The target is a PIN domain-containing protein from Gammaproteobacteria: MLDDLLRRYRRAGVMLDTNLLVMYLIGVYDKELVPQFKRTEKYSVDDFEFLEFYVGQFDKLIVTPHVLAETWNFIEKIPKHQFDDFLSKVVPHIEVFEEEYVNKKTLLSSKGFSYIGITDMAVIQAAKSKKCFVITDDLRAYTHFFENGVETININHLRTI

The starting design is a 63-residue minibinder: MTQRQKKLVKDLKYAKRMIPRNKREIARLEADGEDNSAEIARLRGLVAFFKNVAAEIEEELAQ

Modelled complex:
């Protein structure tokens, strides 16, 4: 599964949902902070190391403006005394993300918008446009992506020990 | 070293660490007397994945 997905999507790239992008950026700053930070406390250092390794095998990480904005709202809860240091380490990583914009008219007119919502619909439409795949740890999001023809994996099924 | 080379060295080190770690878990499951065939197959898939990526990295570093 992992090797097949890498071969198929290496060039097209990979997307993360908000939960995993928060973990990714927190861990890039300080992997030991991952299990200590409120929003990422369910993840271990091993989870971050695997995610960092696997994502790093793809040519690009793709974000939507919606996921990036949601991610940033959580990250701003980093203590003020660490935040400038966090920015200096994390901004260079964000700068190399590929950004895929999906117009609001497309999102609002998409089938299922009323229950999928703007952020997940933007991921669906961006993944279709870029022909990439999505990693999530959220079963509801996974179901929405699958039903909309987006290749999706749940990180919990890909963990090493 | 270039930034690319630094990343490849880091990734190779991680893959080389994960291969024996997962092989040890396979051996533990084979020895416990229970039917772990599905979990063993999953872990074998992980070992193969890390081996393939490690080989790919070694090939690039040799250029």
């Amino acid at each position: 599964m992992l090797d097949d997905l890498l071969r198929r999507y290496r060039r097209a790239g990979v997307m993360l949902d908000t939960n995993l992008l928060v973990m990714y950026l927190i861990g890039v700053y300080d992997k030991e902070l991952v299990p200590q930070f409120k929003r990422t406390e369910k993840y271990s250092v091993d989870d971050f190391e695997f995610l960092e390794f696997y994502v790093g095998q793809f040519d690009k990480l793709i974000v939507t403006p919606h996921v990036l904005a949601e991610t940033w709202n959580f990250i701003e809860k980093i203590p003020k005394h660490q935040f400038d240091d966090f920015l200096s380490k994390v901004v260079p990583h964000i700068e190399v993300f590929e950004e895929e914009y999906v117009n609001k008219k497309t999102l609002l007119s998409s089938k299922g918008f009323s229950y999928i919502g703007i952020t997940d619909m933007a991921v669906i439409q961006a993944a279709k446009s870029k022909k990439c795949f999505v990693i999530t740890d959220d079963l509801r999001a996974y179901t929405h992506f699958f039903e909309n023809g987006v290749e999706t994996i749940n990180i919990n099924h890909l963990r090493t020990i | 070293m270039t930034q690319r080379q630094k990343k490849l060295v880091k990734d190779l080190k991680y893959a080389k660490r994960m291969i024996p770690r997962n092989k040890r878990e396979i051996a533990r499951l084979e020895a416990d007397g229970e039917d772990n065939s599905a979990e063993i197959a999953r872990l074998r898939g992980l070992v193969a994945f890390f081996k393939n990526v490690a080989a790919e990295i070694e090939e690039e570093l040799a250029q």

The site is mostly helical. Target F50, F53 and Y54 form an aromatic patch, bordered by D46, E49, E52, G56 and Q57, by the N-terminal helix from L2 to R10, and by the C-terminal tail ending in R159, T160 and I161. The binder covers it with two helices.

None of these binders has been made or tested, so all structures and binding effects are predictions. Each mutant is compared with its parent, the best design up to that point.

## Mutant 1: D11E

Binder D11, in helix 1, rests against target F53 and hydrogen-bonds to Q57. For D11E, the model expects binding to fall sharply. The mutant cannot be placed reliably. Since the charge is unchanged, the extra length is the likely problem.

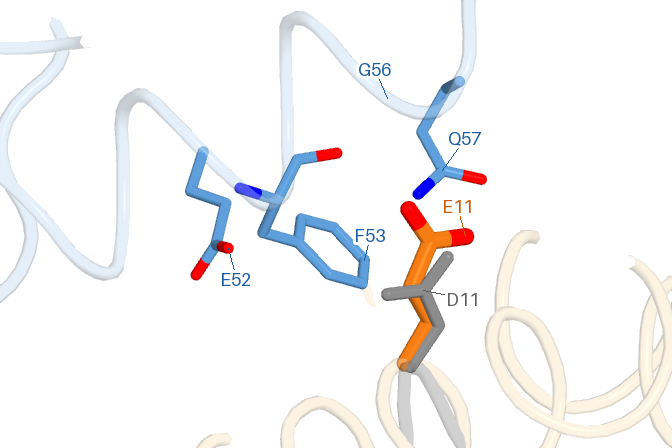
D11E is overlaid on the parent's pose, with the old side chain gray, the new one orange, and target E52, F53, G56 and Q57 blue. These views use one predicted model apiece and draw its polar contacts as dashes; the description keeps to bonds found in a majority of the models.

## Mutant 2: F50D

Binder F50, in helix 2, lies against target F50, F53 and T160. In the F50D mutant, predicted recognition of the target is far poorer. No dependable pose emerges. In this parent, trading a ring for a charge beside the aromatic patch may be costly.

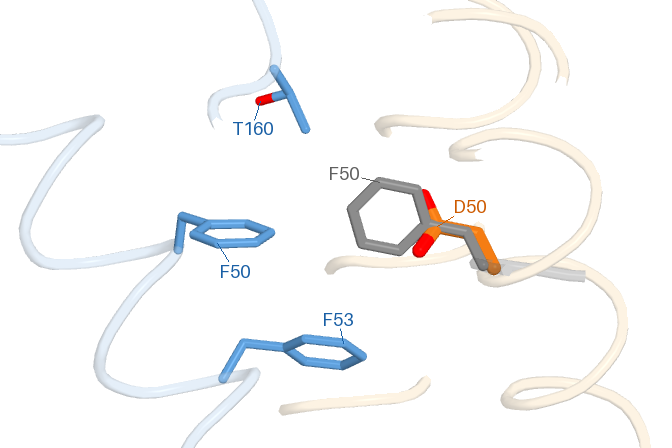
Binder F50D is overlaid on the parent's pose beside target F50, F53 and T160.

## Mutant 3: M18I, N52G, E56V

Binder M18 touches target T160, while in helix 2, N52 hydrogen-bonds to target D3 and E56 forms a salt bridge with target R10. Together, the mutations are predicted to hinder binding severely. The pose is uncertain. Removing polar partners and putting glycine in a helix could both contribute.

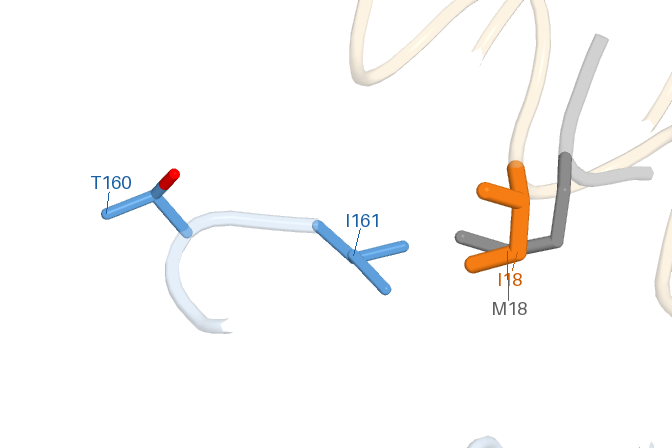
Binder M18I is shown with target T160 and I161.

## Mutant 4: K7E, A15D, F50L

Binder K7 hydrogen-bonds to the backbone of target G56, and binder A15 and F50 both meet target F53. The computed verdict is a large loss. The model finds no convincing placement. A charge at the small A15 position is one suspect, but its effect is not isolated.

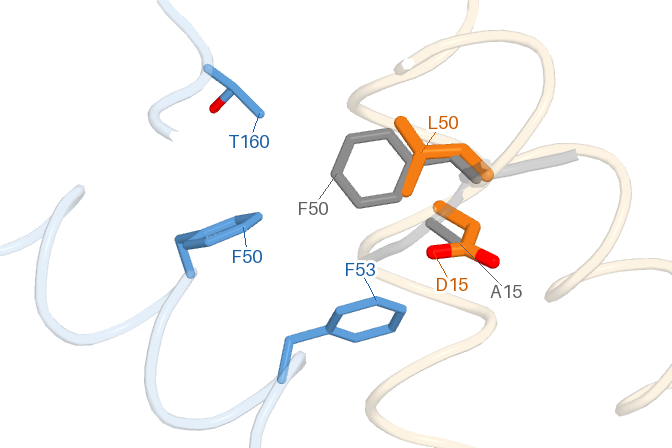
Binder F50L and A15D are overlaid on the parent's pose near target F50, F53 and T160.

## Mutant 5: F49L

Binder F49, in helix 2, contacts target L2, D3, F53 and Y54. The predicted change in binding for F49L is an increase. Leucine keeps target L2, D3 and Y54 and exchanges F53 for F50, which binder L46 now also reaches. The smaller side chain may let the helix settle better. F49L is carried forward.

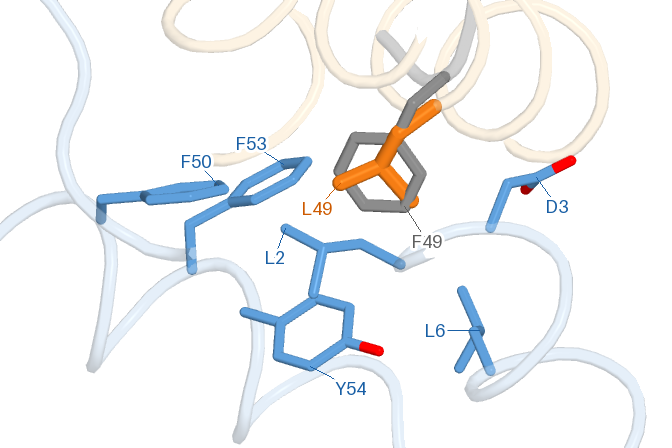
Binder F49L is shown among target L2, D3, L6, F50, F53 and Y54.

## Mutant 6: D11L, L49F

Binder D11 bonds to target Q57, and binder L49 sits among target L2, D3, F50 and Y54. For this pair, the model expects binding to drop steeply. Binder L11 still touches target F53 but cannot make the hydrogen bond, and F49 resumes its earlier contacts as binder L46 leaves target F50. The missing bond probably compounds the cost of undoing F49L.

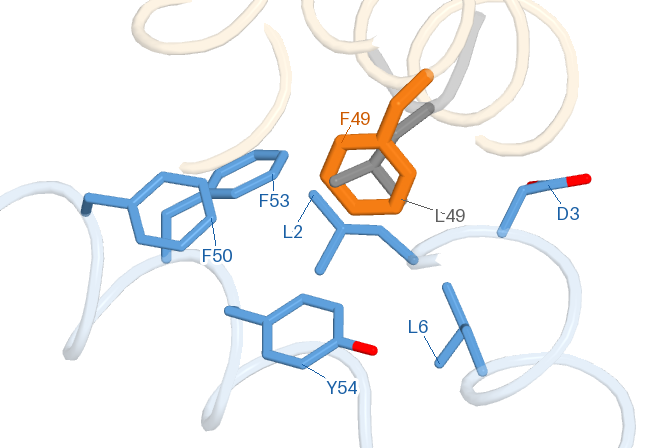
Binder L49F is shown among target L2, D3, L6, F50, F53 and Y54.

## Mutant 7: A48N, N52W

In binder helix 2, A48 has no consistent partner and N52 hydrogen-bonds to target D3. In this mutant, predicted recognition is better. W52 gives up that bond but spreads over target D3, L6 and R7, while N48 only grazes D3. The broad indole surface is a plausible cause, though neither mutation is tested alone. Both enter the parent.

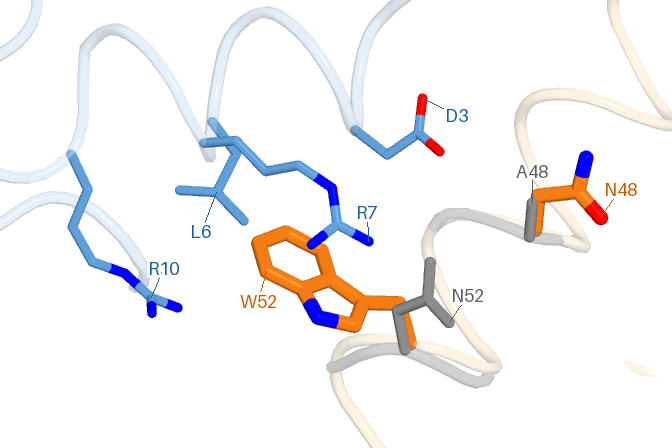
Binder N52W and A48N are shown with target D3, L6, R7 and R10.

## Mutant 8: R42N, E56Y

Binder R42, in helix 2, bonds to the backbone of target R159, and binder E56 pairs with target R10. These mutations are predicted to hinder binding. N42 bonds to the target H157 backbone instead. Binder Y56 and W52 lean on target R10, and binder R17 loses its salt bridge to target E49. The added packing apparently does not repay the lost charge pairs.

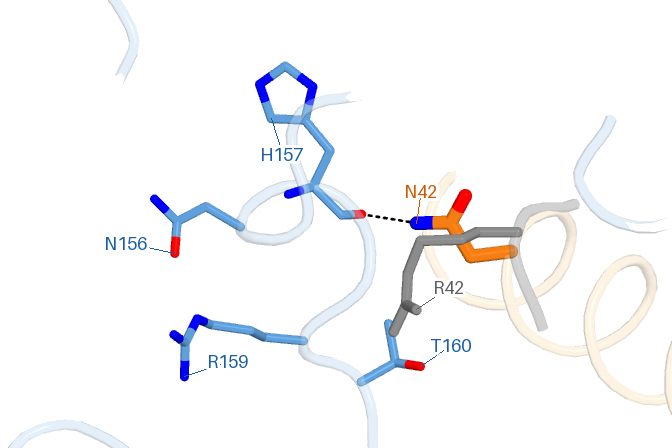
Binder R42N is shown with target N156, H157, R159 and T160.

## Mutant 9: K7R, Y14F, L46S

Binder K7 meets target G56, Y14 covers target E49, F50 and F53 and bonds to the F50 backbone, and L46 touches target F50 and T160. The modelled verdict is a heavy loss. Binder R7 keeps the G56 hydrogen bond, but F14 lacks the bonding hydroxyl and S46 makes only faint contact. Binder M18 and R21 release the target's tail, although L43 gains target T160. Reduced hydrophobic cover may explain part of the loss.

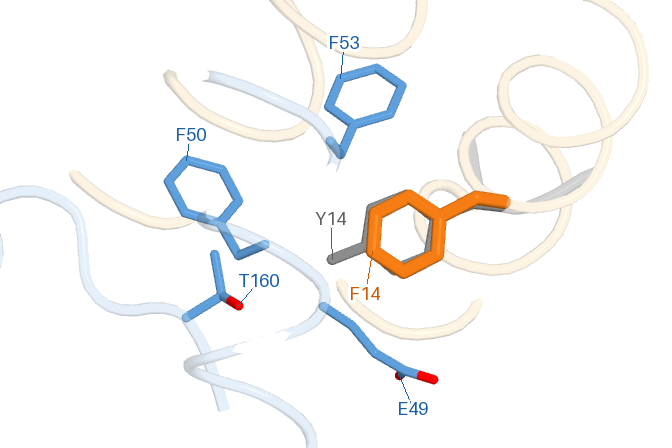
Binder Y14F is shown against target E49, F50, F53 and T160.

## Mutant 10: K10R, Y14F

Binder K10 forms a salt bridge with target E52, one helical turn from binder Y14 and its bond to the target F50 backbone. The computed change in binding is a decrease. Arginine keeps the bridge and phenylalanine keeps the ring contacts, but the hydrogen bond goes, as does binder M18's contact with target T160. The missing hydroxyl may matter, though K10R could also contribute.

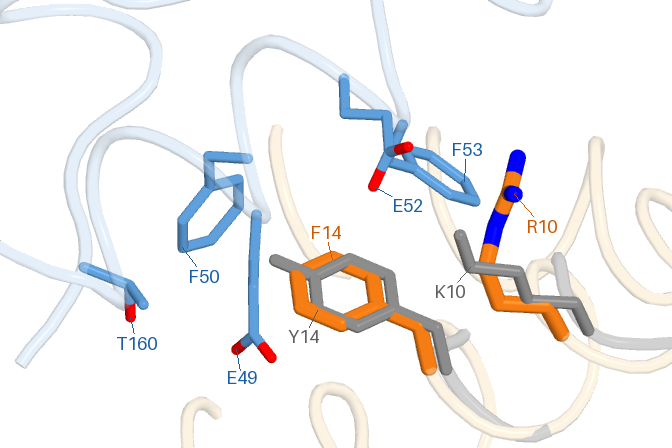
Binder Y14F and K10R are shown with target E49, F50, E52, F53 and T160.

## Mutant 11: K7L, L43I, L49Y

Binder K7 holds target G56, L43 brushes target I161, and L49 lies among target L2, D3, F50 and Y54. Here the model expects binding to fall a long way. The binder adopts a different pose, with Y49 against target L139, Y142 and H157 and bonded to N154, while binder L7 and I43 lack stable contacts. Tyrosine may be too bulky or polar for leucine's niche.

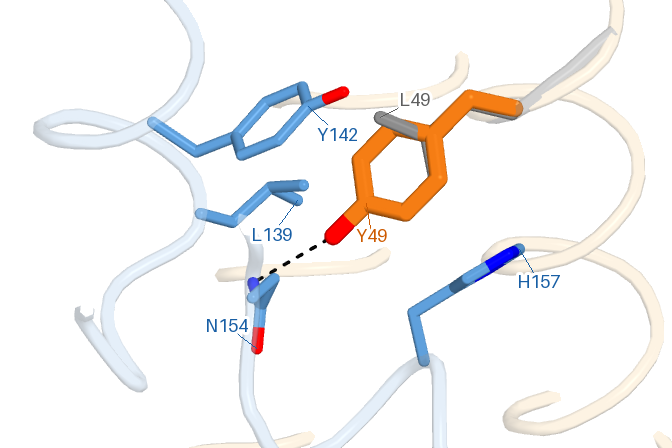
Binder L49Y is shown with target L139, Y142, N154 and H157, with the parent overlaid on the mutant's pose.

## Mutant 12: F50D, K51E, W52N

Binder F50 contacts target F50, F53 and T160, K51 has no regular partner, and W52 covers target D3, L6 and R7. In this mutant, predicted recognition improves. D50 scarcely reaches target F53, E51 stays off the interface, and N52 recovers its bond to target D3. Binder Y14 loses target F50, and binder M18 loses target T160.

These contacts do not explain the gain. F50D alone fares very badly in the starting design, so its effect seems to depend on the surrounding sequence. All three mutations are carried forward.

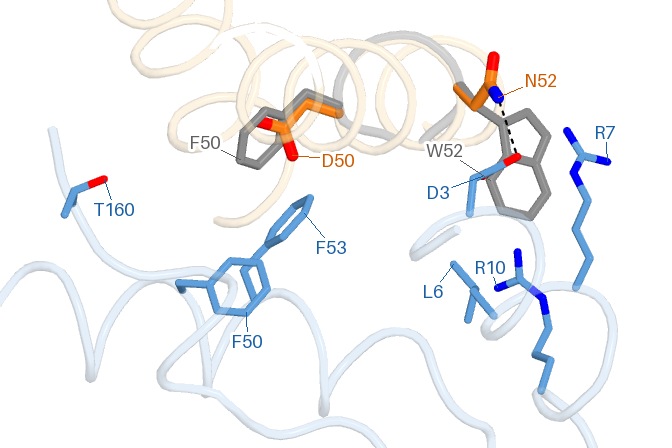
Binder W52N and F50D are shown with target D3, L6, R7, F50, F53 and T160.

## Mutant 13: Y14K, R42Q

Binder Y14 now lies on target E49 and F53, and binder R42 bonds to the backbone of target L158, R159 and T160. The pair is predicted to hinder binding greatly. The pose shifts: K14 retains target F53, Q42 moves to target Y142 and I153, and binder K7 and D11 lose their hydrogen bonds. New contacts from binder M18, R21 and N22 apparently cannot replace those anchors.

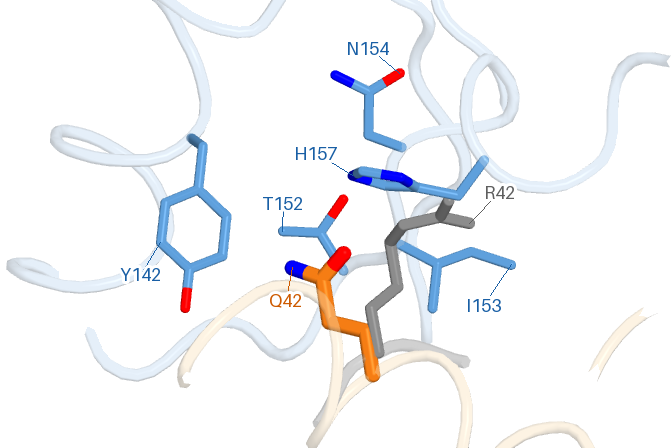
Binder R42Q is shown near target Y142, I153 and H157, with the parent overlaid on the mutant's pose.

## Mutant 14: N22S, V53I, E56D

Binder N22 has no lasting contact, V53 touches target F53 and Q57, and E56 pairs with target R10. The predicted verdict is a large loss. I53 keeps valine's partners and S22 stays free, but D56 loses the salt bridge, probably because it is too short. Binder L46 also leaves target F50, while binder D50 gains a bond to target Y54.

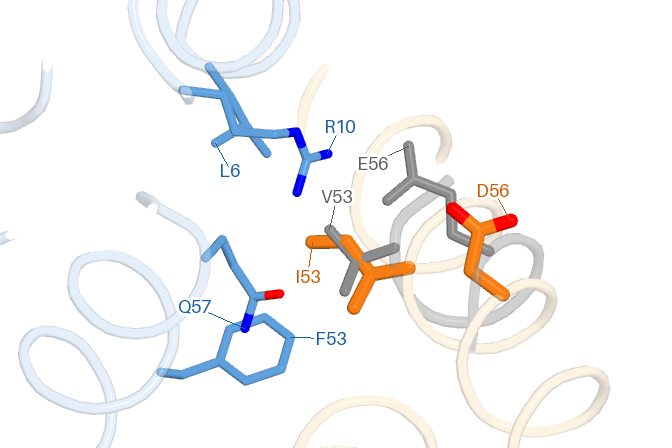
Binder V53I and E56D are shown with target L6, R10, F53 and Q57.

## Mutant 15: R21Q, N22H, L46I

Binder R21 forms a salt bridge with target D46, N22 is free, and L46 rests on target L2 and F50. The modelled change in binding is a steep decrease. No trustworthy pose results. Losing the charge and introducing a beta-branched side chain at the patch are both possible causes.

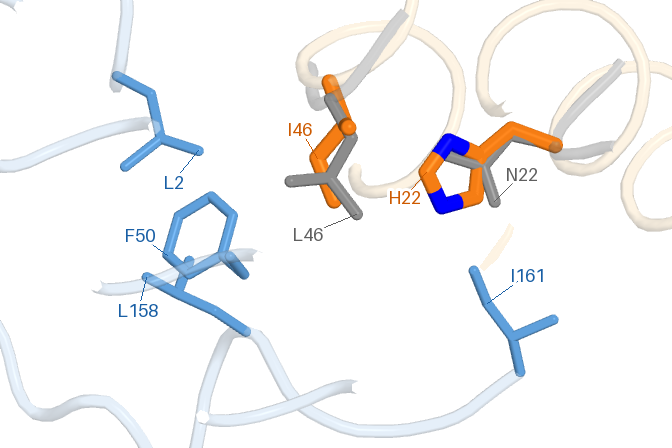
Binder L46I and N22H are overlaid on the parent's pose near target L2, F50, L158 and I161.

## Mutant 16: L46V, L49E

Binder L46 touches target L2 and F50, and binder L49 touches target L2, D3 and Y54. For these mutations, the model expects binding to fall sharply. It cannot settle on a pose. Shortening one leucine and replacing the other with a charge probably spoils the hydrophobic face of helix 2.

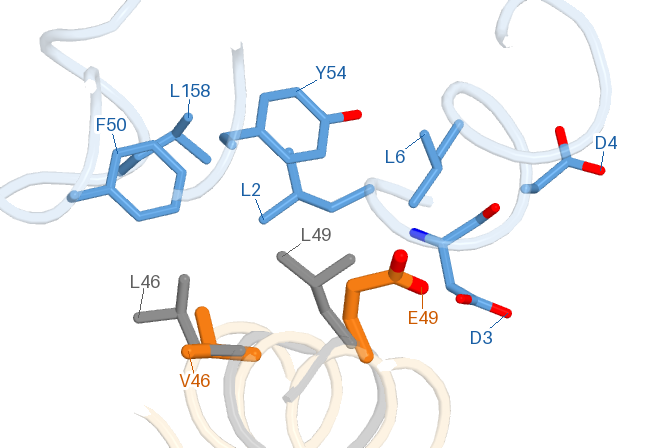
Binder L49E and L46V are overlaid on the parent's pose near target L2, D3, F50 and Y54.

## Mutant 17: R21S, E39S, L43Y

Binder R21 pairs with target D46, E39 skims target T160, and L43 has no persistent contact. In this mutant, predicted recognition is much poorer. The placement is unreliable, so the cause is unclear, but as in mutant 15, the charged partner of target D46 is removed.

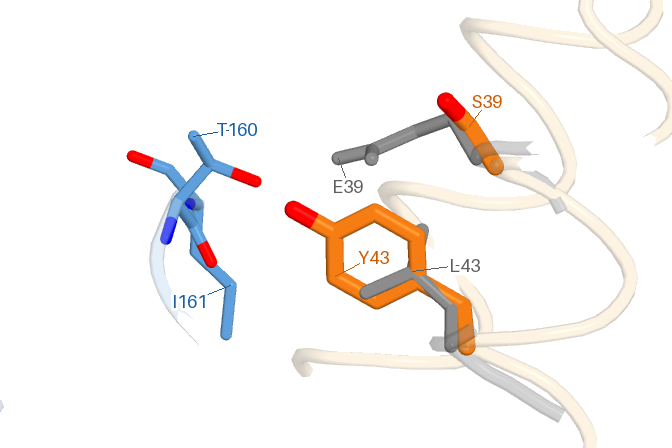
Binder L43Y and E39S are overlaid on the parent's pose beside target T160 and I161.

## Mutant 18: A15L, R42K

Binder A15 sits against target F53, and binder R42 grips the backbone of target L158 to T160. These mutations are predicted to hinder binding strongly. L15 still meets target F53, but K42 only rests on target I161, and binder L46, N52 and V53 each lose some packing. Lysine probably cannot reproduce arginine's spread of hydrogen bonds, and the larger leucine may push helix 2 outward.

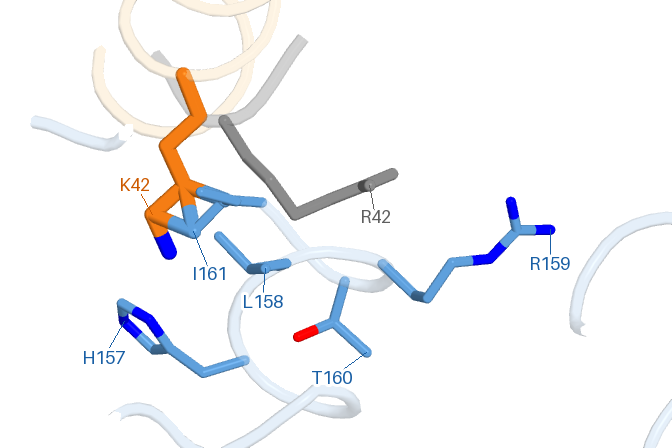
Binder R42K is shown with target H157, L158, R159, T160 and I161.

## What the target wants

The best design overall is mutant 12: MTQRQKKLVKDLKYAKRMIPRNKREIARLEADGEDNSAEIARLRGLVNLDENVAAEIEEELAQ

It differs from the start by A48N, F49L, F50D and K51E, with N52 restored. It is predicted to bind far better than the start, and its interface is modelled with confidence.

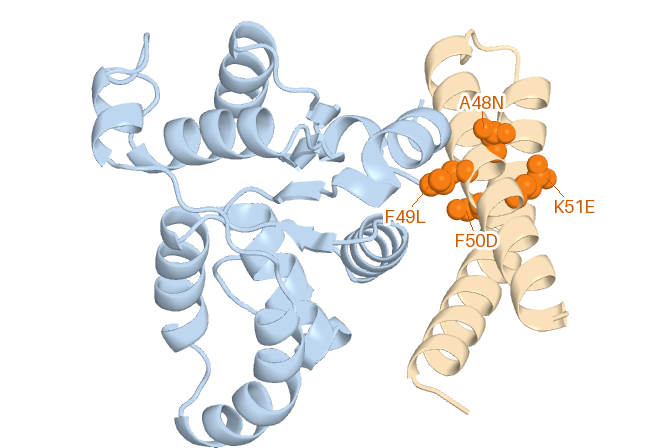
The final complex is shown with the target pale blue, the binder pale orange, and side chains that differ from the start as orange spheres.

The predictions favor compact hydrophobic side chains over the target's aromatic patch and L2, supplied by binder A15, L46, L49 and V53, with the ring of Y14 alongside. The clearest preferences come from single mutations in the binder: leucine over phenylalanine at 49, and aspartate over glutamate at 11, where it bonds to target Q57.

Around that core, they favor polar side chains with the right charge and reach. Binder K10, R17 and R21 pair with target E52, E49 and D46, and binder E56 with target R10. Binder K7 and R42 hold the target backbone at G56 and the tail, and binder N52 bonds to target D3. Tryptophan at 52 also appears in an improved design, and aspartate at 50 is favored only in combination with other mutations.

The predictions argue against bulk or charge at binder 15 and 49, replacing L46, shortening E56, and giving up K7, Y14, R21 or R42. These warnings rest mostly on combined mutations, so the contribution of each position remains an inference.